# Mutations in a minibinder against phage XkdN-like protein

The target is a phage XkdN-like protein, possibly a single domain of it.

Target sequence: MNMVDRLLKADVVNKLAERPEKKVKMERLSKLFGFDFIITLRAIDPERYADIQKMAVDFTNGSADNIDIYQMQTQTLLAGIADPDLKNKDLLEKFGAVLPGDIIRKLFLAGEIADLTAQITELNGYTTQEKADKAVKN

Starting binder sequence: SEAELQAFLNQFQGKFANLQRLEAKIAKTKDPGERRRLIREYQRRLRELNRSHRDFVRKMRREERERRRQ

Folding the sequences together gives this model.
């Protein structure tokens, strides 16, 4: 029995559609709103994540000397937050958001954005074991 | 090569995740002296990441020129 035969027999398609998820309680927003404000993070579709990575490593016009951290954060959160739906039209209107990513900076503090971005990146399998930044460099 | 591209992407994403963790730590640090030290470290890492990005772009452009020559 070969691997192709095994894939054809198994319920592979349904199981692969189950991307990793993680729930995160936002402490500041929970206190502010008076209810548990919980965000669902989900691993980003591989093709969409490749597009985000390409955008960050764009060498179009030869002016891509510096990585656009703001753009990477924005695209990562838009793609990796499964709930709430940050593309909801009524929500965008309520926050006065003009661009799809505008609500992110209106809702979250910079530290919260960085923390969520790191967690989504790690959820997609880009985890590292380096803790060198806390011990070795001192 | 394909291995070199894979290694760059893995390294880039790992460094980006570490940079995001450092940014989150800075936001939670109240002591002014410690926060300033962490910001200097963030800037150092960002410069390194930008340099790695530029080096990769230069490499990709050289390989593209070579492919055009066939």
């Amino acid at each position: 029995m070969n691997m192709v035969d095994r894939l054809l027999k198994a319920d592979v398609v349904n199981k692969l559609a189950e991307r990793p998820e993680k729930k995160v309680k936002m402490e500041r927003l929970s206190k502010l709103f008076g209810f548990d404000f919980i965000i669902t993070l989900r691993a980003i579709d591989p093709e969409r994540y490749a597009d985000i990575q390409k955008m960050a490593v764009d060498f179009t016009n030869g002016s891509a000397d510096n990585i656009d951290i703001y753009q990477m954060q924005t695209q990562t959160l838009l793609a990796g937050i499964a709930d709430p739906d940050l593309k909801n039209k009524d929500l965008l209107e309520k926050f006065g958001a003009v661009l799809p990513g505008d609500i992110i900076r209106k809702l979250f503090l910079a530290g919260e954005i960085a923390d969520l971005t790191a967690q989504i990146t790690e959820l997609n399998g880009y985890t590292t074991q380096e803790k060198a930044d806390k011990a070795v460099k001192n | 090569s394909e291995a070199e591209l894979q290694a760059f992407l893995n390294q880039f994403q790992g460094k980006f995740a570490n940079l995001q963790r450092l940014e989150a730590k800075i936001a939670k640090t109240k002591d002014p002296g410690e926060r300033r030290r962490l910001i200097r470290e963030y800037q150092r890492r960002l410069r390194e990441l930008n340099r790695s990005h530029r080096d990769f772009v230069r490499k990709m452009r050289r390989e593209e020129r070579e492919r055009r020559r066939q």

All structures and changes in binding described here are a computational model's predictions, not measurements.

## 1. F16Y

The starting design is the first template, the best design so far against which a variant is judged. Its Phe16, in helix 1, packs against target Ile69, Met72 and Thr117. F16Y is a far poorer predicted binder, and the model cannot place it reliably. The added hydroxyl probably finds neither room nor a hydrogen-bond partner in this largely nonpolar site.

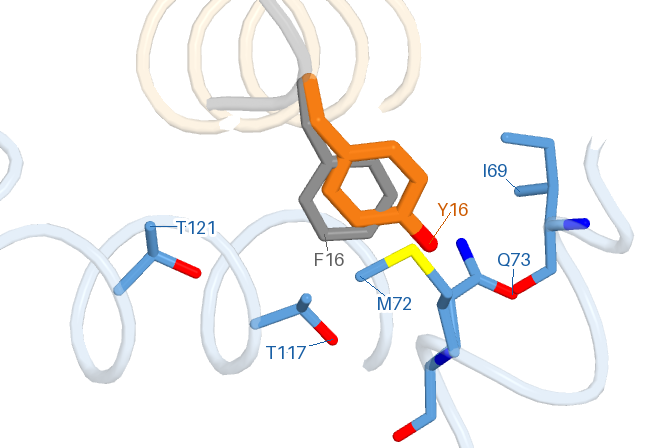
F16Y superimposed on the template's pose near target Ile69, Met72 and Thr117, with the old side chain gray, the new one orange and target residues blue. Dashes in these pictures mark polar contacts in a single prediction; the discussion ignores those that don't recur across predictions.

## 2. G14H/Q20M

In binder helix 1, Gly14 has no lasting contact, while Gln20 hydrogen-bonds to target Gln73 and lies against Ala114, Thr117 and Ala118. The calculation favors this variant, which becomes the template.

His14 reaches target Tyr126 and hydrogen-bonds to the Thr127 backbone, and binder Asn18 now meets target Thr128. Met20 keeps the glutamine's neighbors without its hydrogen bond. Both the added reach and a nonpolar side chain over the alanines may help, but their effects cannot be separated.

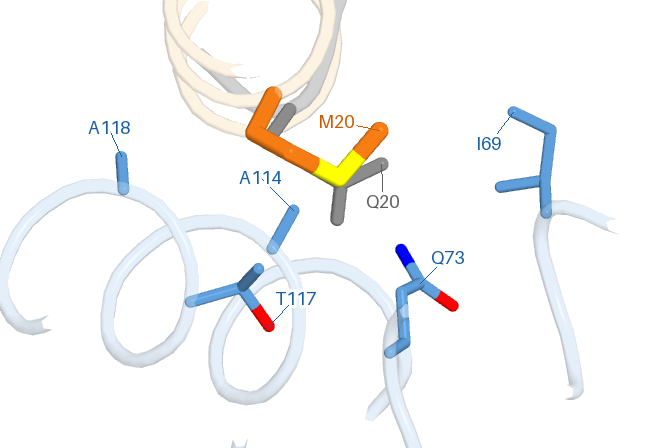
Q20M with target Ile69, Gln73, Ala114, Thr117 and Ala118.

## 3. L19K/E23A

Binder Leu19 grazes target Ile69, and Glu23, a turn further along, hydrogen-bonds to target Gln73 and rests on Ala114. The variant is much less likely to bind, by the model, and has no dependable placement. Either a charge beside the isoleucine or the removal of the hydrogen-bonding group could be responsible.

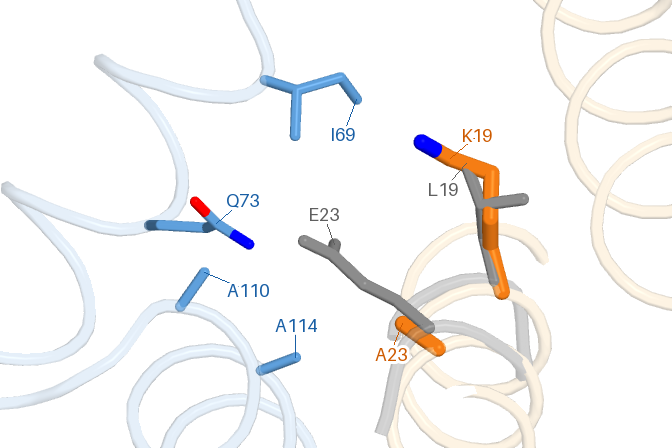
L19K/E23A superimposed on the template's pose, with target Ile69, Gln73, Ala110 and Ala114.

## 4. Q13M

Gln13 of helix 1 hydrogen-bonds to target Tyr49 and lies against Gln53 and Tyr126. Q13M is expected to be a much stronger binder and is carried forward as the template.

Met13 retains these neighbors and adds target Met72, which binder Phe12 no longer touches. Binder Leu9 also gains target Val57. A flexible, nonpolar chain seems to fill the space by the tyrosines well enough to outweigh the lost hydrogen bond.

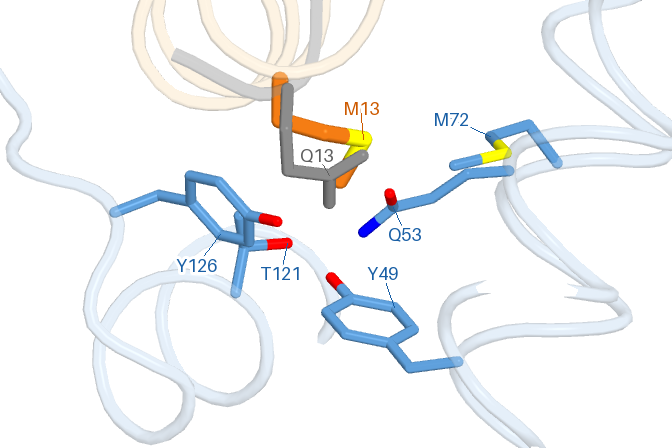
Q13M among target Tyr49, Gln53, Met72, Thr121 and Tyr126.

## 5. E2R/L9A/R54N

In helix 1, Glu2 brushes target Lys54 and Leu9 packs against target Gln53 and Val57. Arg54, in helix 2, lies on target Asp65. Together the mutations rank far lower.

Neither Arg2 nor Ala9 holds a contact. Asn54 hydrogen-bonds to target Asp65 and the Ala64 backbone, while binder Asn50 trades its hydrogen bond to target Asn66 for packing on Ile67. Losing the leucine's packing is a plausible cause, though it is not tested alone.

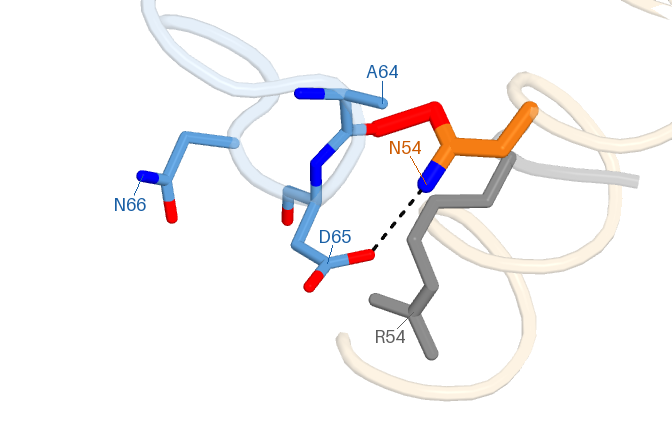
R54N beside target Ala64, Asp65 and Asn66.

## 6. E2D/F12I/N18D

Binder Glu2 lies at the edge of target Lys54, and Phe12 packs on target Ile67. Binder Asn18 touches target Thr128 and Gln129, hydrogen-bonding to the latter's backbone. Predicted binding is essentially unchanged, and the template stays.

Ile12 still covers Ile67, and Asp18 keeps Thr128 and the backbone bond, while Asp2 makes no steady contact. Binder Phe8 loses target Val57, and Arg61 gains target Gly62. Preserving the main contacts at positions 12 and 18 may explain the tolerance.

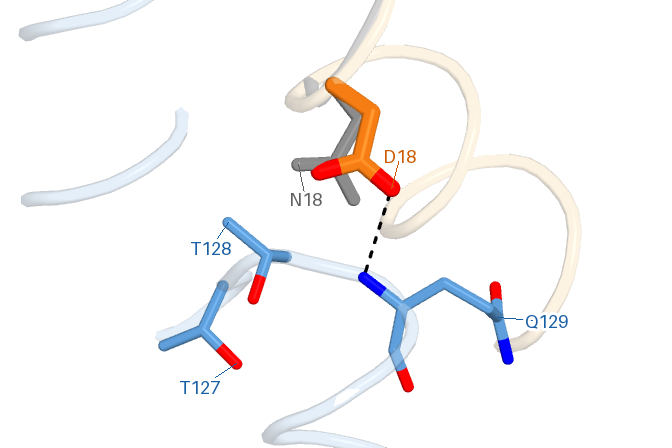
N18D with target Thr127, Thr128 and Gln129.

## 7. N10M

Asn10, in binder helix 1, makes only glancing contact with target Tyr126. The calculation strongly disfavors N10M and settles on no reliable binding mode. So light a contact does not explain an effect this large.

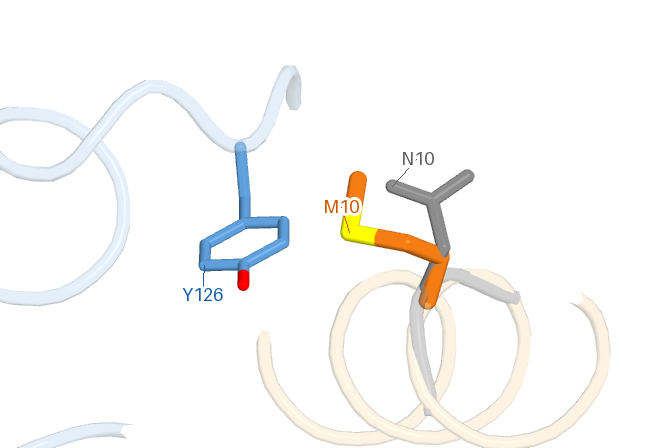
N10M superimposed on the template's pose beside target Tyr126.

## 8. H53V/R58K

In helix 2, His53 packs against target Val57, Phe59 and Ile67 and hydrogen-bonds to the Ala64 backbone. Binder Arg58 has no regular partner. This variant ranks about level with the template and is not adopted.

Val53 keeps target Val57 and Ile67, and Lys58 remains free. Binder Phe8 and Leu9 lose target Val57, Asn50 loses its bond to target Asn66, and Arg61 meets target Asn61. Nonpolar packing at position 53 may matter more than the histidine's hydrogen bond.

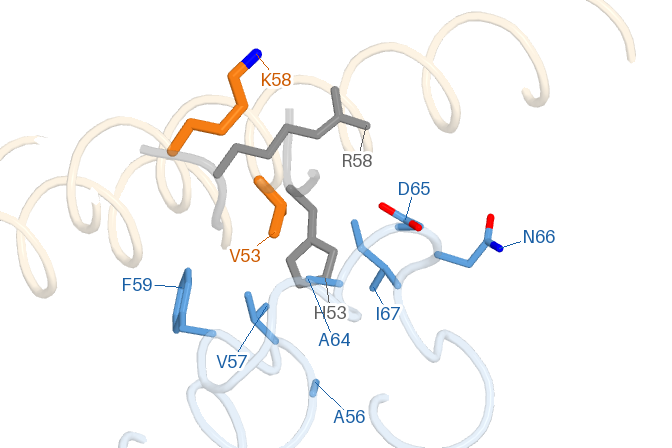
H53V/R58K, shown with target Val57, Phe59, Ala64 and Ile67.

## 9. M13F

Binder Met13 sits among target Tyr49, Gln53, Met72 and Tyr126. With phenylalanine there, the design is a poorer predicted binder. Phe13 touches the same residues, but binder Val57 loses target Phe59. A rigid ring may fit less well than methionine and shift the binder slightly.

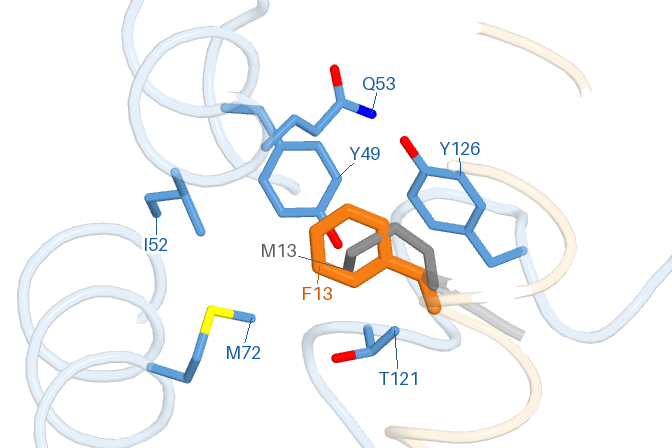
M13F among target Tyr49, Gln53, Met72 and Tyr126.

## 10. N10W

This mutation puts a large aromatic ring in place of binder Asn10, which just reaches target Tyr126. By the model, N10W is far less likely to bind, and its position on the target is uncertain. Methionine and tryptophan are both larger and less polar than asparagine, so the site may need a small polar residue, although the contacts do not show why.

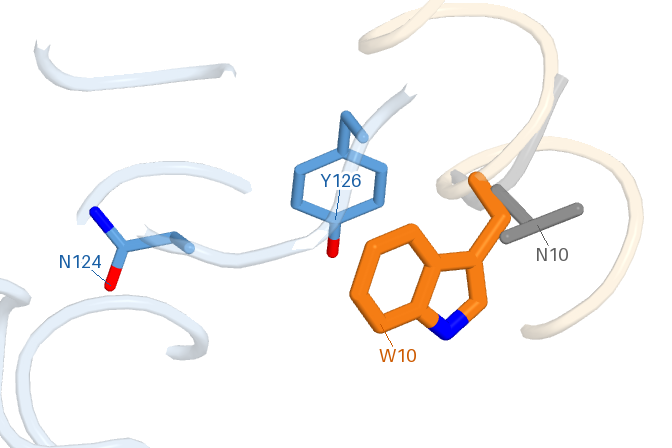
N10W superimposed on the template's pose near target Asn124 and Tyr126.

## 11. Y42W

Tyr42 of helix 2 lightly touches target Ile69. Y42W ranks lower than the template. Trp42 holds no steady target contact. The bulkier ring might disturb packing between the binder's helices, but the interface contacts offer little explanation.

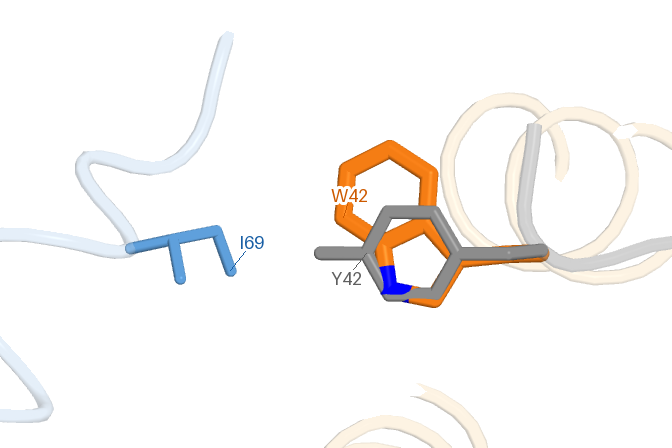
Y42W near target Ile69.

## 12. M13N/E23L

Binder Met13 packs with target Tyr49, Gln53, Met72 and Tyr126, and Glu23 hydrogen-bonds to target Gln73 while touching Ala114. The model expects a much weaker binder from this pair.

Asn13 hydrogen-bonds to Gln53 and keeps Tyr126 but loses Tyr49 and Met72, and Leu23 retains only Ala114. Binder Phe12 regains target Met72 as Leu9 loses target Val57. An underfilled site at position 13 and the missing Gln73 bond could both contribute.

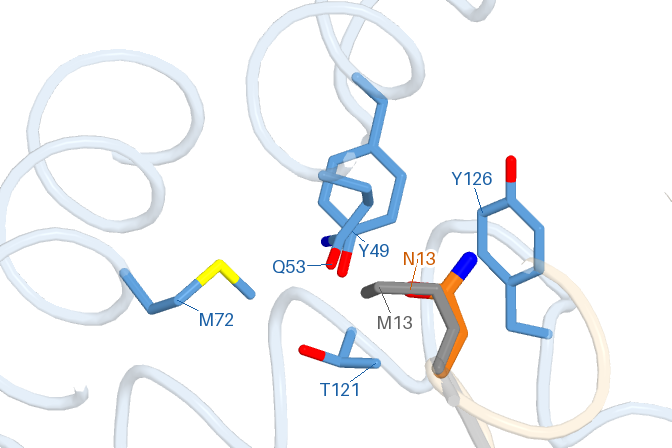
M13N among target Tyr49, Gln53, Met72 and Tyr126.

## 13. M13R

Here arginine replaces binder Met13, the residue lying between target Tyr49, Gln53, Met72 and Tyr126. The variant is heavily disfavored by the calculation.

Arg13 hydrogen-bonds to Gln53 and Tyr126 but misses Met72. Binder Phe12 picks up target Gln53 and Met72, while Phe8 and Leu9 lose target Val57. As with glutamine and asparagine, hydrogen bonds here appear to be a poor substitute for nonpolar packing.

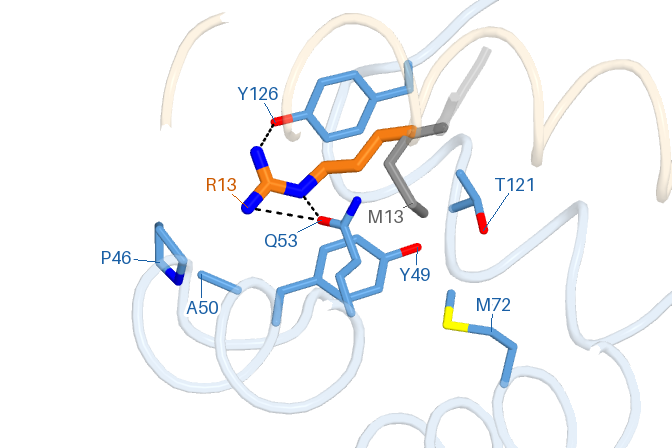
M13R with target Tyr49, Gln53, Met72 and Tyr126.

## 14. L9F

Leu9 of helix 1 rests against target Gln53 and Val57. L9F is expected to bind more weakly. Phe9 leaves both residues for target Lys54, binder Phe8 also loses target Val57, and Arg61 gains target Gly62. The ring is probably the wrong size or shape for the space leucine occupies.

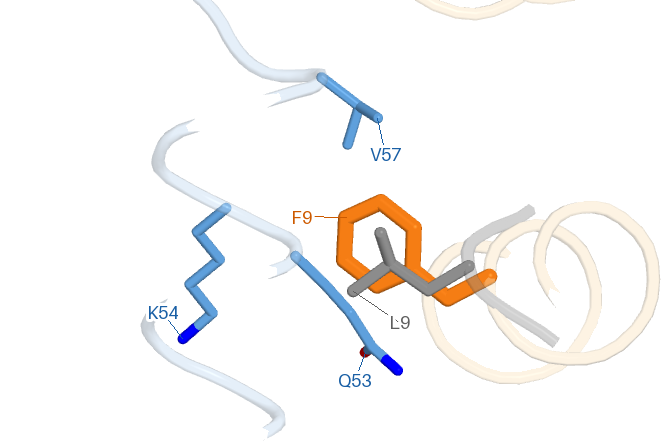
L9F near target Gln53, Lys54 and Val57.

## 15. A17L/N18D/R61K

In helix 1, Ala17 touches only target Thr121, and Asn18 lies against target Thr128 and Gln129 with a bond to the latter's backbone. Arg61, in helix 2, skims target Ala64. The variant is a better predicted binder and becomes the template.

Leu17 spreads across target Ala118, Thr121, Glu122, Tyr126 and Thr127. Asp18 preserves the asparagine's contacts, and Lys61 grazes target Phe59. Binder His53 gains a hydrogen bond to the target Asp65 backbone, while Asn50 loses its bond to target Asn66. Leucine filling space that alanine left empty is the likeliest explanation, but no variant isolates it.

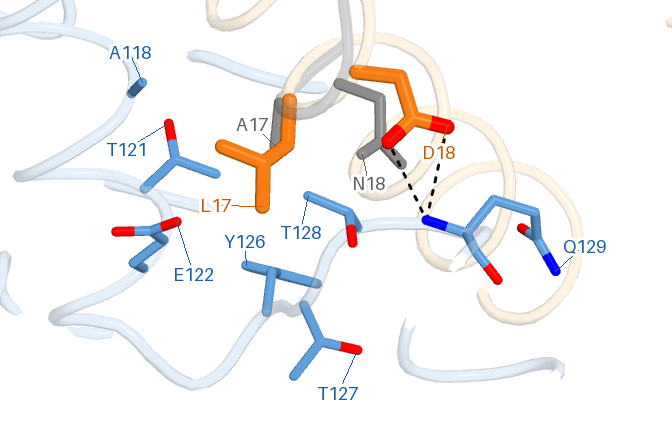
A17L/N18D with target Ala118, Thr121, Glu122 and Tyr126 to Gln129.

## 16. S1N/R21K

Ser1, at the binder's tip, has no persistent contact. Binder Arg21 forms a salt bridge with target Glu122 and packs on Ala118 and Thr128. The calculation is indifferent to these mutations, so the template is kept.

Asn1 stays free, and Lys21 maintains the salt bridge and the Thr128 contact, though not Ala118. Binder Asn50 recovers its bond to target Asn66. Either positive side chain appears adequate opposite Glu122.

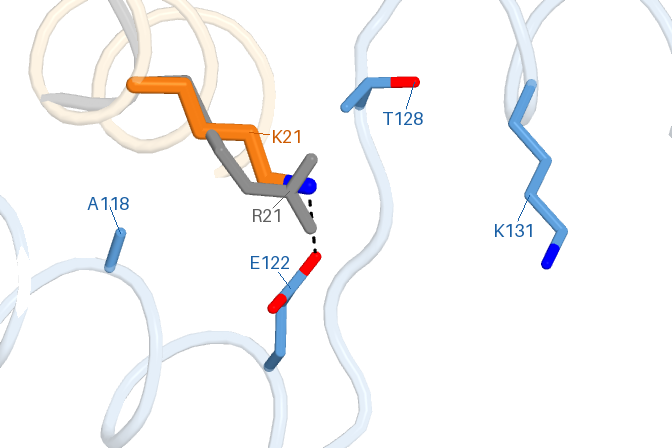
R21K with target Ala118, Glu122, Thr128 and Lys131.

## 17. R54K/K61A

In helix 2, Arg54 lies on target Asp65 and hydrogen-bonds to Asn66, while Lys61 brushes target Phe59. The variant is about as likely to bind as the template, by the model, and does not replace it. Neither Lys54 nor Ala61 keeps a steady contact, which suggests that these peripheral interactions contribute little.

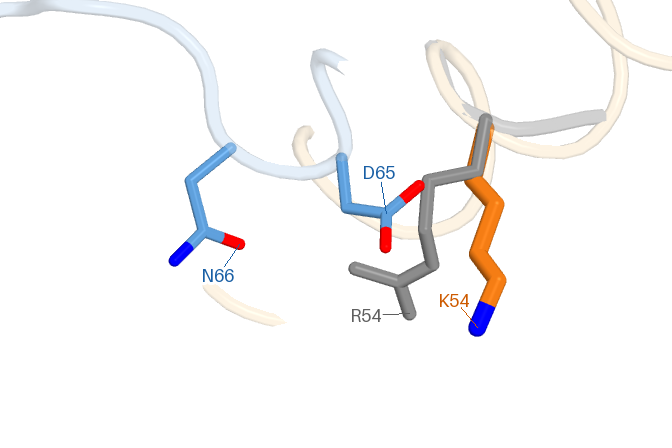
R54K beside target Asp65 and Asn66.

## Final design and target preferences

The best design is variant 15, carrying Q13M/G14H/A17L/N18D/Q20M/R61K. It is a far better predicted binder than the starting design, and its interface is modelled with confidence.

Final binder sequence: SEAELQAFLNQFMHKFLDLMRLEAKIAKTKDPGERRRLIREYQRRLRELNRSHRDFVRKMKREERERRRQ

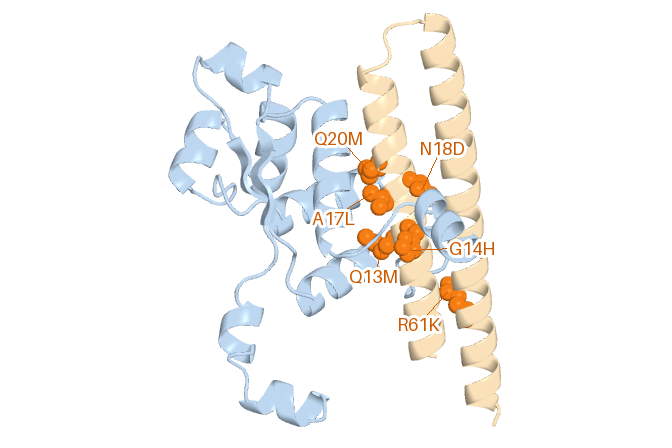
The final complex, with the target pale blue, the binder pale orange and side chains that differ from the start as orange spheres.

The predictions favor a well-fitted nonpolar face on binder helix 1. This means leucine at position 9 against target Gln53 and Val57, methionine at 13 by target Tyr49, Met72 and Tyr126, and phenylalanine at 16 against target Ile69, Met72 and Thr117. His14, Leu17 and Met20 extend the face toward the target's Tyr126 loop and the helix bearing Ala114 to Glu122, although each is favored only in combination with other mutations.

Around this face, the favored designs keep a positive residue at binder position 21 opposite target Glu122, and Glu23 bonded to target Gln73. Both variants that replace Glu23 rank far lower, but each carries another mutation. Helix 2 covers target Val57, Phe59, Ile67 and Ile69, with binder Asn50 bonded to the Ile67 backbone. Binder positions 12, 18, 53, 54 and 61 tolerate some substitution.

The calculations argue against polar or charged residues at binder position 13 and, less strongly, phenylalanine there. They also disfavor tyrosine at 16, phenylalanine at 9, large nonpolar residues at 10 and tryptophan at 42.